The target was a bacterial FAA hydrolase family protein.

Target sequence: MDTQLLQINVKKIRNIYFVGRNYIEHVEELHSQRPEHPLIFNKPVATIAHDYKIPYPAHSTLLHFEGEMVFVLAQDSGMAKDSEMLVGSGIDFTARDVQNIAKEKGLPWFEAKSFRGSTAISNRFFKCRVADFKHLSIQTTVNGKIRQKGSYPQKLFTLADILTHLKMVVDIVDGDLLFTGTPSGVGEVKRGDIIEAALLFKNEIKTKLTCKVE

Starting minibinder: MRRSTKIIRALGREWARKGLPLSAFRHLQRRAVELGDEEAAKWLSEQNVILVEKNPSITDKPVDDSVLRQIDRV

A model of the two together, with the target as the first chain:
């Protein structure tokens, strides 16, 4: 029913948090160090792409897509099984060449992650009970070809695990967003490419976004 | 195959037969990552998908301390 799909107010988004290294096959494909706990970073709200148009970053020659499940957080987000949360799709665009240098030198990831247009989110979010998160999955296509499929059960750290850690460090504010990690199948996109990220529930698409690299 | 991979796969199959919650398999997966056992961690990721398909009512509820002790011995 359409009552399970809600449009969020982008102007009310306060913080955007991201989790890296939450799918083992993705960690393997990037030859990343194994995580002891989820790697958390953030991007400014100003990185949200306008009109689903992704400007190619001037400081990079290797732009990657990362399709992810995105959760809308609330200050008192409960993880009781009957609680409901809003879930959507997103793309965590990454300047991979810049990130590789930062990883090698132990530098911050800001320039690799937090550039103009590096965040895309679906404009509608699916209302899902916590008990049903196990039925969620994400699918990413590039130019009509499926590149990523990842399900919630495959995550190394659950939303509850991530929230427990995040709340130790920050005060969560209503309207904060959490990108919960990308599965394997990331890769380069070029100017003109069309990228779609879809959120599925029980293998049925509930919401998606479509964007184009310019 | 690593000794830890053999132990983890055997334990995972036993737990699937016993109907342990999905959280048990997540803890075991994190242990596999801790041990640097990529093969076991990947196998468990695939097992979690299968478990949900075969038992849609499976949960992520907390595991017993006895399960955690079994994991520690891997």
């Amino acid at each position: 029913m359409d009552t399970q799909l809600l449009q969020i107010n982008v102007k009310k988004i306060r913080n955007i948090y991201f989790v890296g290294r939450n799918y083992i096959e993705h960690v393997e494909e990037l030859h990343s160090q194994r995580p002891e706990h989820p790697l958390i970073f953030n991007k400014p709200v100003a990185t949200i792409a306008h009109d689903y148009k992704i400007p190619y970053p001037a400081h990079s020659t290797l732009l990657h897509f990362e399709g992810e499940m995105v959760f809308v957080l609330a200050q008192d987000s409960g993880m009781a099984k009957d609680s409901e949360m809003l879930v959507g799709s997103g793309i965590d665009f990454t300047a991979r060449d810049v990130q590789n240098i930062a990883k090698e030198k132990g530098l911050p990831w800001f320039e690799a992650k937090s550039f103009r247009g590096s965040t895309a989110i679906s404009n509608r979010f699916f209302k899902c009970r916590v008990a049903d998160f196990k039925h969620l999955s994400i699918q990413t296509t590039v130019n009509g070809k499926i590149r990523q499929k990842g399900s919630y059960p495959q995550k190394l750290f659950t939303l509850a695990d991530i929230l427990t850690h995040l709340k130790m460090v920050v005060d969560i504010v209503d309207g904060d967003l959490l990108f919960t990690g990308t599965p394997s199948g990331v890769g380069e996109v070029k100017r003109g490419d069309i990228i779609e990220a879809a959120l599925l529930f029980k293998n049925e698409i509930k919401t998606k976004l479509t964007c184009k690299v310019e | 195959m690593r000794r830890s991979t053999k132990i983890i796969r055997a334990l995972g199959r036993e737990w699937a037969r016993k109907g342990l919650p999905l959280s048990a398999f997540r803890h075991l997966q994190r242990r596999a990552v801790e041990l640097g056992d990529e093969e076991a961690a990947k196998w468990l990721s695939e097992q979690n998908v299968i478990l949900v398909e075969k038992n849609p009512s499976i949960t992520d509820k907390p595991v017993d301390d006895s399960v955690l002790r079994q994991i520690d011995r891997v």

All structures and binding outcomes here were predicted by a computer model, not measured.

The first candidate made two mutations in a binder loop, Ser57→Asp and Lys61→Asp. Ser57 had only grazed target Lys134, and Lys61 had no lasting partner. The pair was predicted to bind far more tightly and became the working design. The aspartates added no contacts, but binder Ser45 gained a hydrogen bond to target Gln154, while binder Arg26 let go of target Pro153 and the Lys155 backbone. Added negative charge may have suited the target's nearby lysines, though neither mutation could be credited alone.

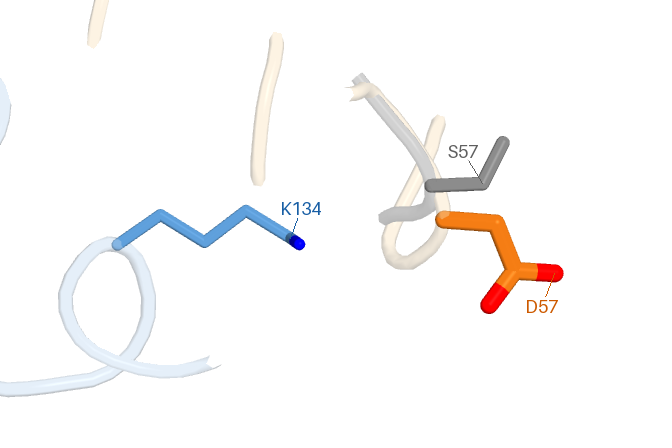
Ser57→Asp beside target Lys134, with the old side chain gray, the new one orange and the target blue. Throughout, dashed lines are the polar contacts of just the one model drawn; some don't hold up in repeat predictions, and the text doesn't count them.

Next came Leu22→Val in binder helix 2 and Asp57→Leu in the loop. Leu22 had rested against target Lys134, which Asp57 brushed. By the model, this candidate was far less likely to bind, and it was dropped. It could not be placed reliably on the target; a shorter reach at position 22 or the lost charge at 57 might have been responsible.

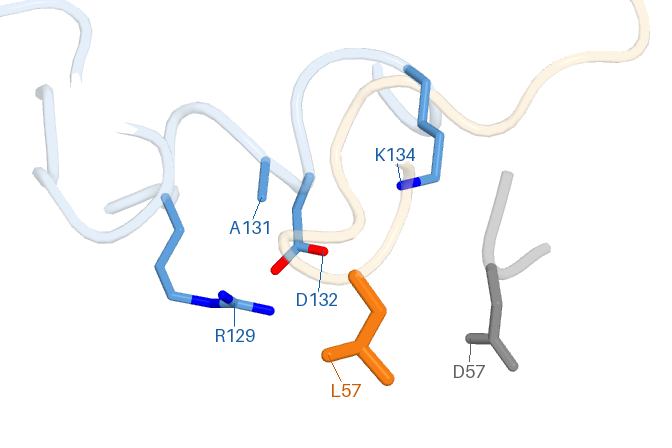
Asp57→Leu laid onto the working design's pose, with target Arg129, Ala131, Asp132 and Lys134.

Asn48→Met in helix 3 was paired with Gln70→Leu in helix 4. Asn48 had lain against target Pro153 and hydrogen-bonded to its backbone, whereas Gln70 had no regular contact. Predicted binding was about the same, and the working design stood. Met48 only skimmed Pro153 and Leu70 found no partner, suggesting that this hydrogen bond was dispensable.

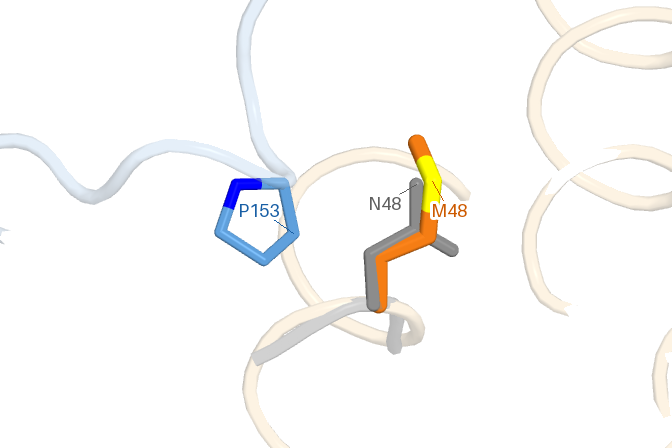
Asn48→Met beside target Pro153.

Two loop mutations followed, Pro56→Gln and Asp60→Tyr. Pro56 had lightly touched target Lys134 and His135, as Asp60 had target Thr158. The model expected much weaker binding, so neither was kept. No trustworthy bound structure emerged. Such faint original contacts explained little, but proline's rigid ring may have helped shape the loop.

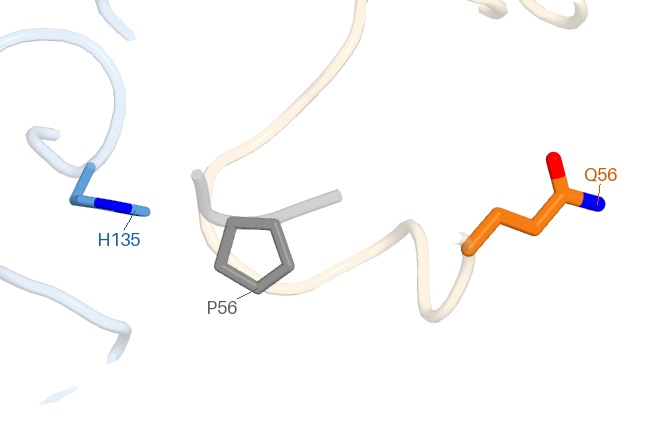
Pro56→Gln overlaid on the working design's pose, near target His135.

Another candidate combined Ser45→Asn in helix 3 with Pro56→Asn. The serine had hydrogen-bonded to target Gln154, and the proline had bordered target Lys134 and His135. Binding became far less likely in the model, and the pair was set aside. Its placement was uncertain. Asparagine can form hydrogen bonds, but it may have been too large for the serine's site or too flexible for the proline's.

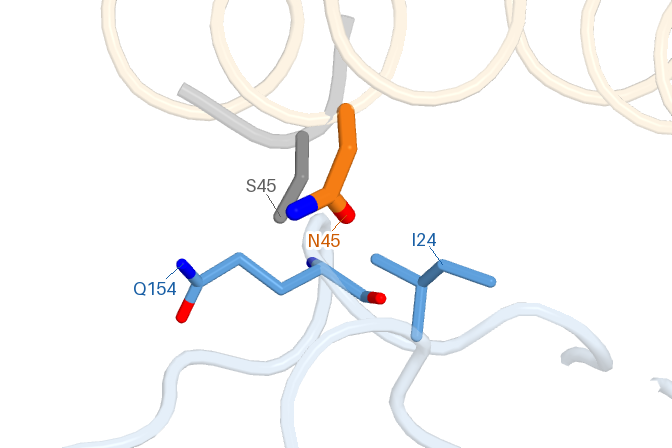
Ser45→Asn with target Ile24 and Gln154.

Within helix 3, Glu46→Lys reversed the charge of a residue with no stable contact, and Val49→Ile enlarged one that leaned on target Gln154. The prediction hardly moved, leaving the working design in place. Lys46 remained unpartnered and Ile49 still met Gln154, so the extra methyl group appeared to fit without adding anything.

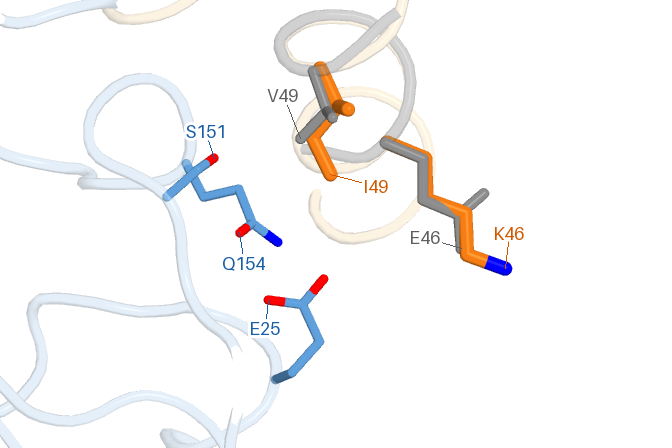
Val49→Ile and Glu46→Lys with target Glu25, Ser151 and Gln154.

Ser45→His was tried with the loop mutation Ile58→Glu. Ser45 had bonded to target Gln154, while Ile58 had nestled against target Lys134 and held it through a backbone hydrogen bond. Predicted to bind far more weakly, the candidate was discarded. The model settled on no clear arrangement. A ring might have crowded position 45, or glutamate might have been a poor substitute for isoleucine's nonpolar surface, even beside a lysine.

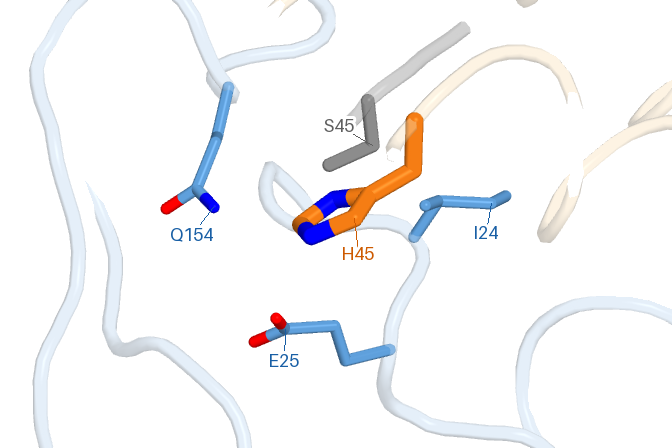
Ser45→His with target Ile24, Glu25 and Gln154.

Glu38→Asp in helix 3 came with Pro56→Arg. Glu38 had pressed against the like-charged target Glu28, and Pro56 had grazed target Lys134 and His135. The model judged this pair much less likely to bind, and it was not retained. Asp38 lost the packing but stayed near Glu28, and Arg56 made a backbone hydrogen bond to Lys134. Lingering repulsion, a looser loop or a positive charge beside that lysine were all possible costs.

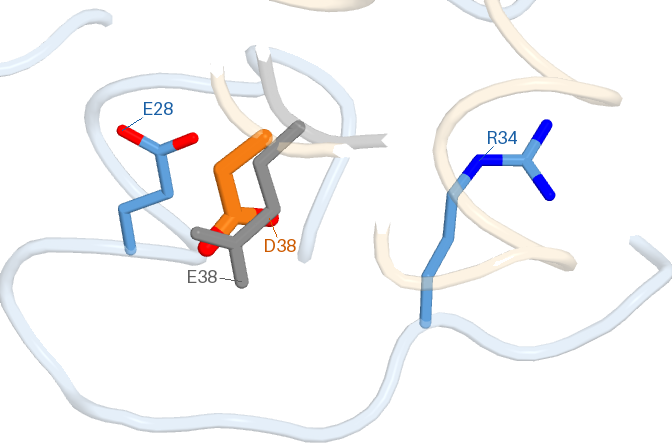
Glu38→Asp with target Glu28 and Arg34.

The following candidate carried Arg30→Ile in helix 2 and Asp60→His in the loop. On the target, Arg30 had hydrogen-bonded to the Leu156 backbone, lain along Phe157 and formed a salt bridge with Asp161; Asp60 had just reached Thr158. Computed binding weakened sharply, and the working design was unchanged. The complex was too uncertain to read, but isoleucine's side chain could supply neither of arginine's polar interactions, a plausible cause.

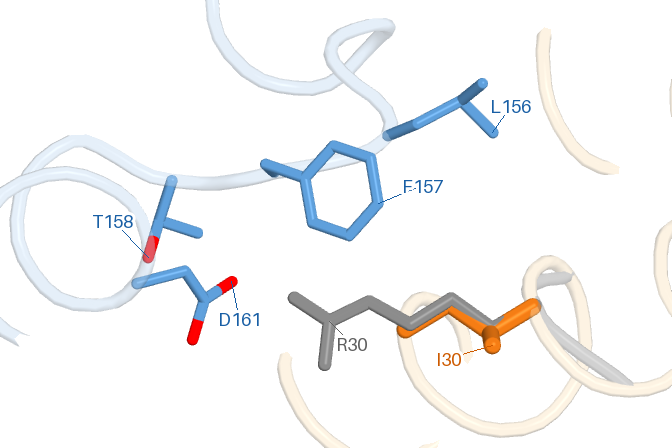
Arg30→Ile laid onto the working design's pose, with target Leu156, Phe157, Thr158 and Asp161.

Ala41→Trp and Val49→His put rings into helix 3, where alanine had touched target Ile24 and valine target Gln154. This candidate was less likely to bind, by the model, and was passed over. Trp41 reached target Glu28 as well as Ile24, and His49 kept Gln154 while adding a hydrogen bond to target Ser151. The added contacts did not explain the decline.

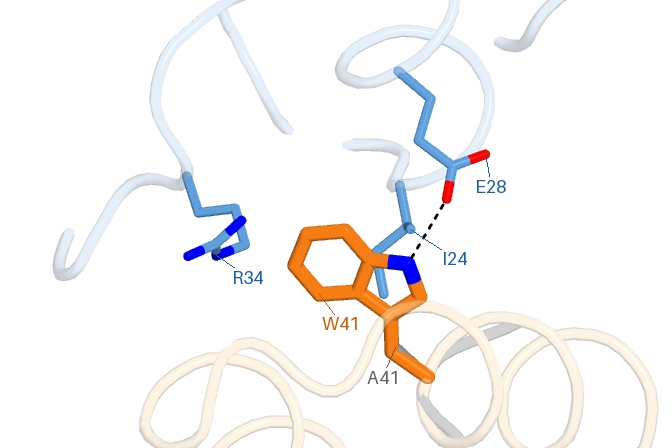
Ala41→Trp with target Ile24, Glu28 and Arg34.

Arg30→Pro was combined with Val52→Leu in helix 3. Arg30 had engaged target Leu156, Phe157 and Asp161, and Val52 had sat against target Lys134 and Pro153. Much weaker binding was predicted, and both mutations were dropped. No dependable pose was found. Proline removed the arginine's polar groups and probably distorted helix 2, although the larger leucine could also have contributed.

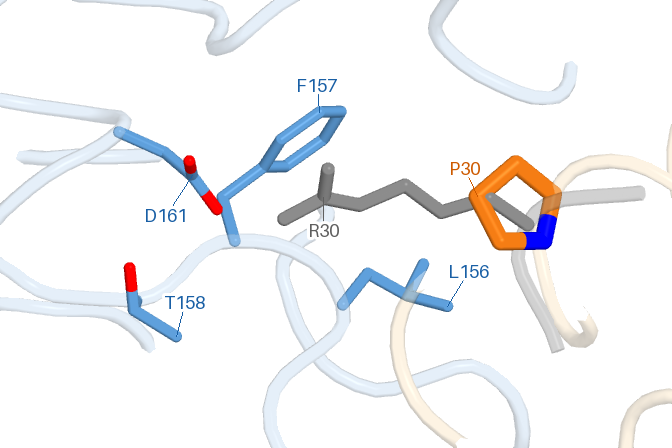
Arg30→Pro superimposed on the working design's pose, with target Leu156, Phe157, Thr158 and Asp161.

Leu22→His and Glu38→Gln altered the binder's contacts with target Lys134 and Glu28, respectively. The modelled chance of binding fell steeply, so the working design stayed. The binder's position was left in doubt. Glutamine should have eased repulsion from Glu28, which cast some suspicion on the loss of the nonpolar leucine, but the two effects were not separated.

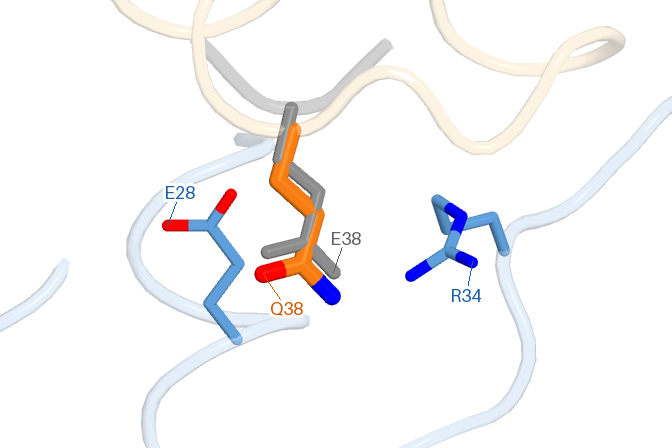
Glu38→Gln with target Glu28 and Arg34.

Neighbours in helix 2 changed together in Gln29→Asp and Arg30→Ala. Gln29 had rested on target Leu156, whose backbone Arg30 held while also meeting target Phe157 and Asp161. The pair was expected to bind far more weakly and was rejected. It gave no reliable complex. Alanine could not replace the arginine's bonds, and the shift toward negative charge may have been unwelcome near Asp161.

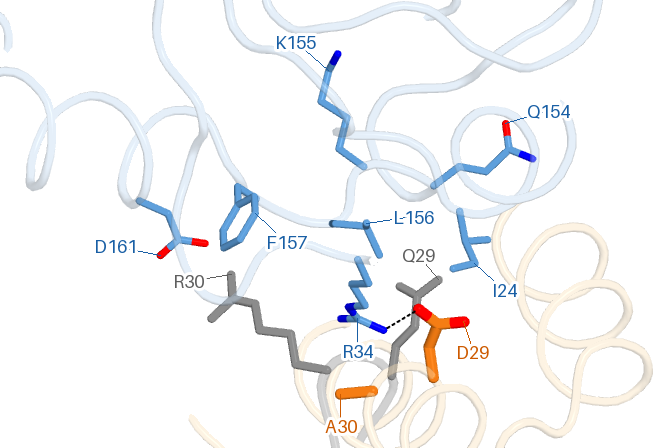
Gln29→Asp and Arg30→Ala with target residues including Leu156, Phe157 and Asp161.

Val49→Asn and Pro56→Trp replaced the valine against target Gln154 and the proline at the edge of target Lys134 and His135. By the model, binding was far less likely, and neither was carried forward. Asn49 retained Gln154 and hydrogen-bonded to target Ser151. Trp56 lay against target His135 and Lys202, with a backbone hydrogen bond to Lys134. These contacts did not account for the loss, though it again fitted a need for proline in the loop.

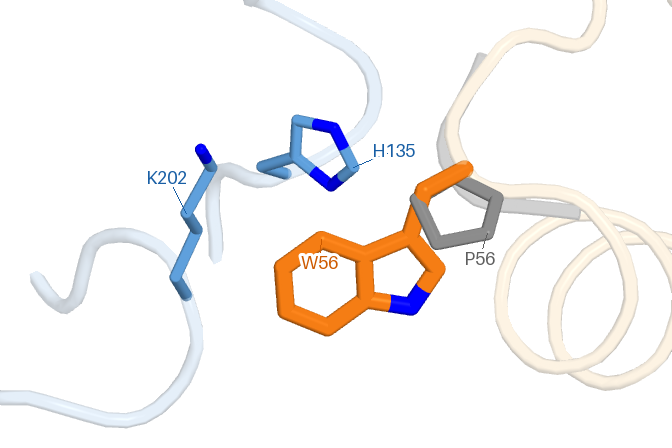
Pro56→Trp with target His135 and Lys202.

Leu22→Ile, beside target Lys134, was tested with Ala41→Glu, beside target Ile24. The prediction was for much weaker binding, and the candidate was set aside. With no credible pose to inspect, two causes seemed possible: isoleucine's different branching fitted poorly, or the new acid clashed with nonpolar Ile24 and nearby target Glu28.

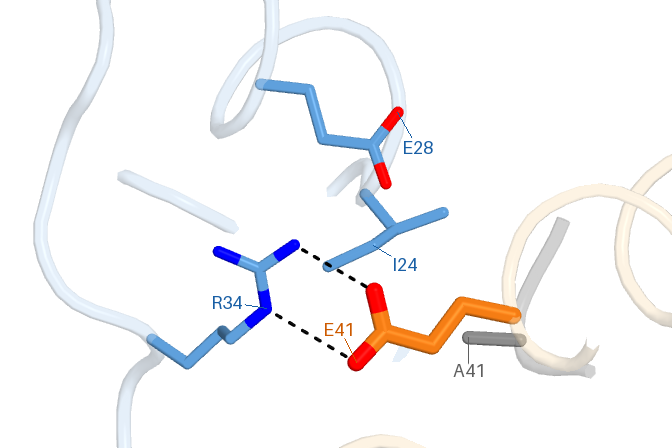
Ala41→Glu with target Ile24, Glu28 and Arg34.

Ala41→Ile and Ser45→Glu enlarged two residues a turn apart in helix 3, which had met target Ile24 and Gln154, respectively. This candidate came out far less likely to bind in the model and was not adopted. Its bound arrangement was unresolved. That helix face may have had little spare room, and glutamate would have brought a like charge toward target Glu25.

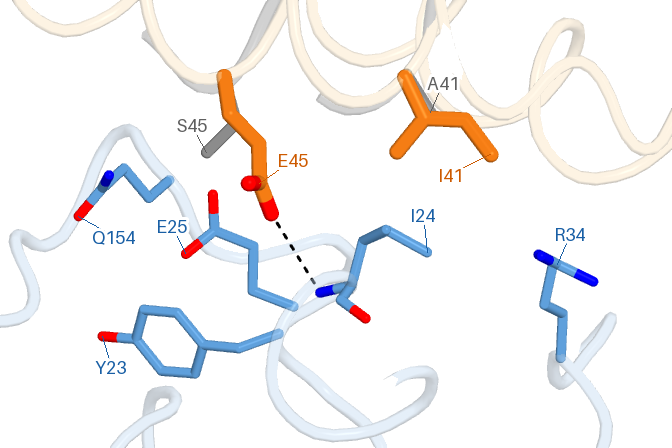
Ser45→Glu and Ala41→Ile with target Tyr23, Ile24, Glu25, Arg34 and Gln154.

Gln29→Ala and Glu38→Asp shortened one side chain that had rested on target Leu156 and another that had pressed against target Glu28. The pair was predicted to bind far more tightly and became the working design. Ala29 now met target Ile24, while Asp38 had left Glu28 and brushed target His31. Binder Arg26 returned to target Pro153 and hydrogen-bonded to the backbone there and at Tyr152. Smaller side chains may have let the helices reseat with less repulsion. Glu38→Asp had fared badly alongside Pro56→Arg, so the accompanying mutation mattered, but neither change here was tested alone.

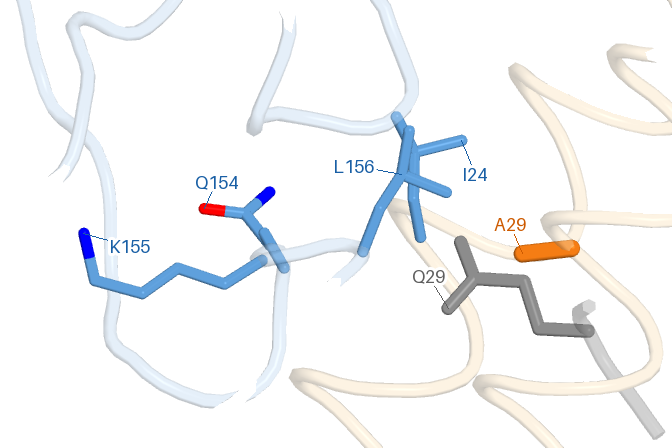
Gln29→Ala with target Ile24, Gln154, Lys155 and Leu156.

That candidate was the best overall. It carried Gln29→Ala, Glu38→Asp, Ser57→Asp and Lys61→Asp, and was predicted to bind far more tightly than the start, with a confidently modelled interface.

Final sequence: MRRSTKIIRALGREWARKGLPLSAFRHLARRAVELGDDEAAKWLSEQNVILVEKNPDITDDPVDDSVLRQIDRV

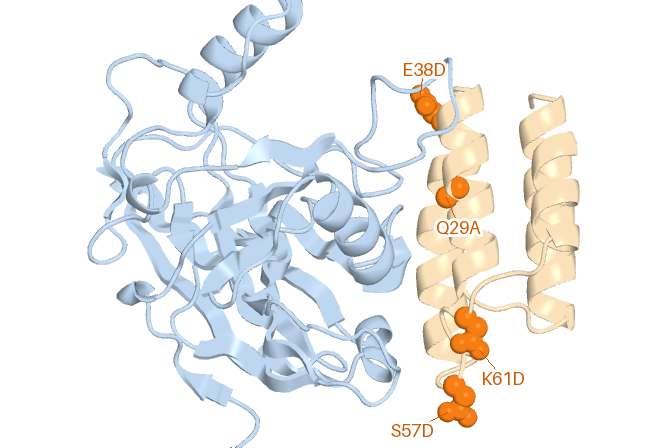
The whole final complex, with the target pale blue, the binder pale orange and the side chains that differ from the start as orange spheres.

The predictions favored a binder that gripped the target's Tyr152–Thr158 stretch with two helix 2 arginines, Arg26 and Arg30, each combining packing with hydrogen bonds to the target backbone. They favored small side chains near target Ile24, namely Ala29, Ala41 and Ser45, the last also bonding to target Gln154. Nonpolar binder residues Leu22, Val33, Val49 and Val52 supplied further packing, and Pro56 and Ile58 held target Lys134 through backbone hydrogen bonds. The preferred design had aspartates at 38, 57 and 61, and its salt bridges joined binder Asp61 to target Lys81, binder Lys42 to target Glu25, and binder Glu34 and Asp72 to target Arg34.

Binder positions 46, 48 and 70 tolerated the mutations tried, as 49 tolerated isoleucine. The model disfavored every candidate that replaced Leu22, Arg30, Pro56 or Asp60, enlarged Ala41 or Ser45, or made position 49 polar. Those were the changes to avoid, with the caution that each had been tried only as half of a pair.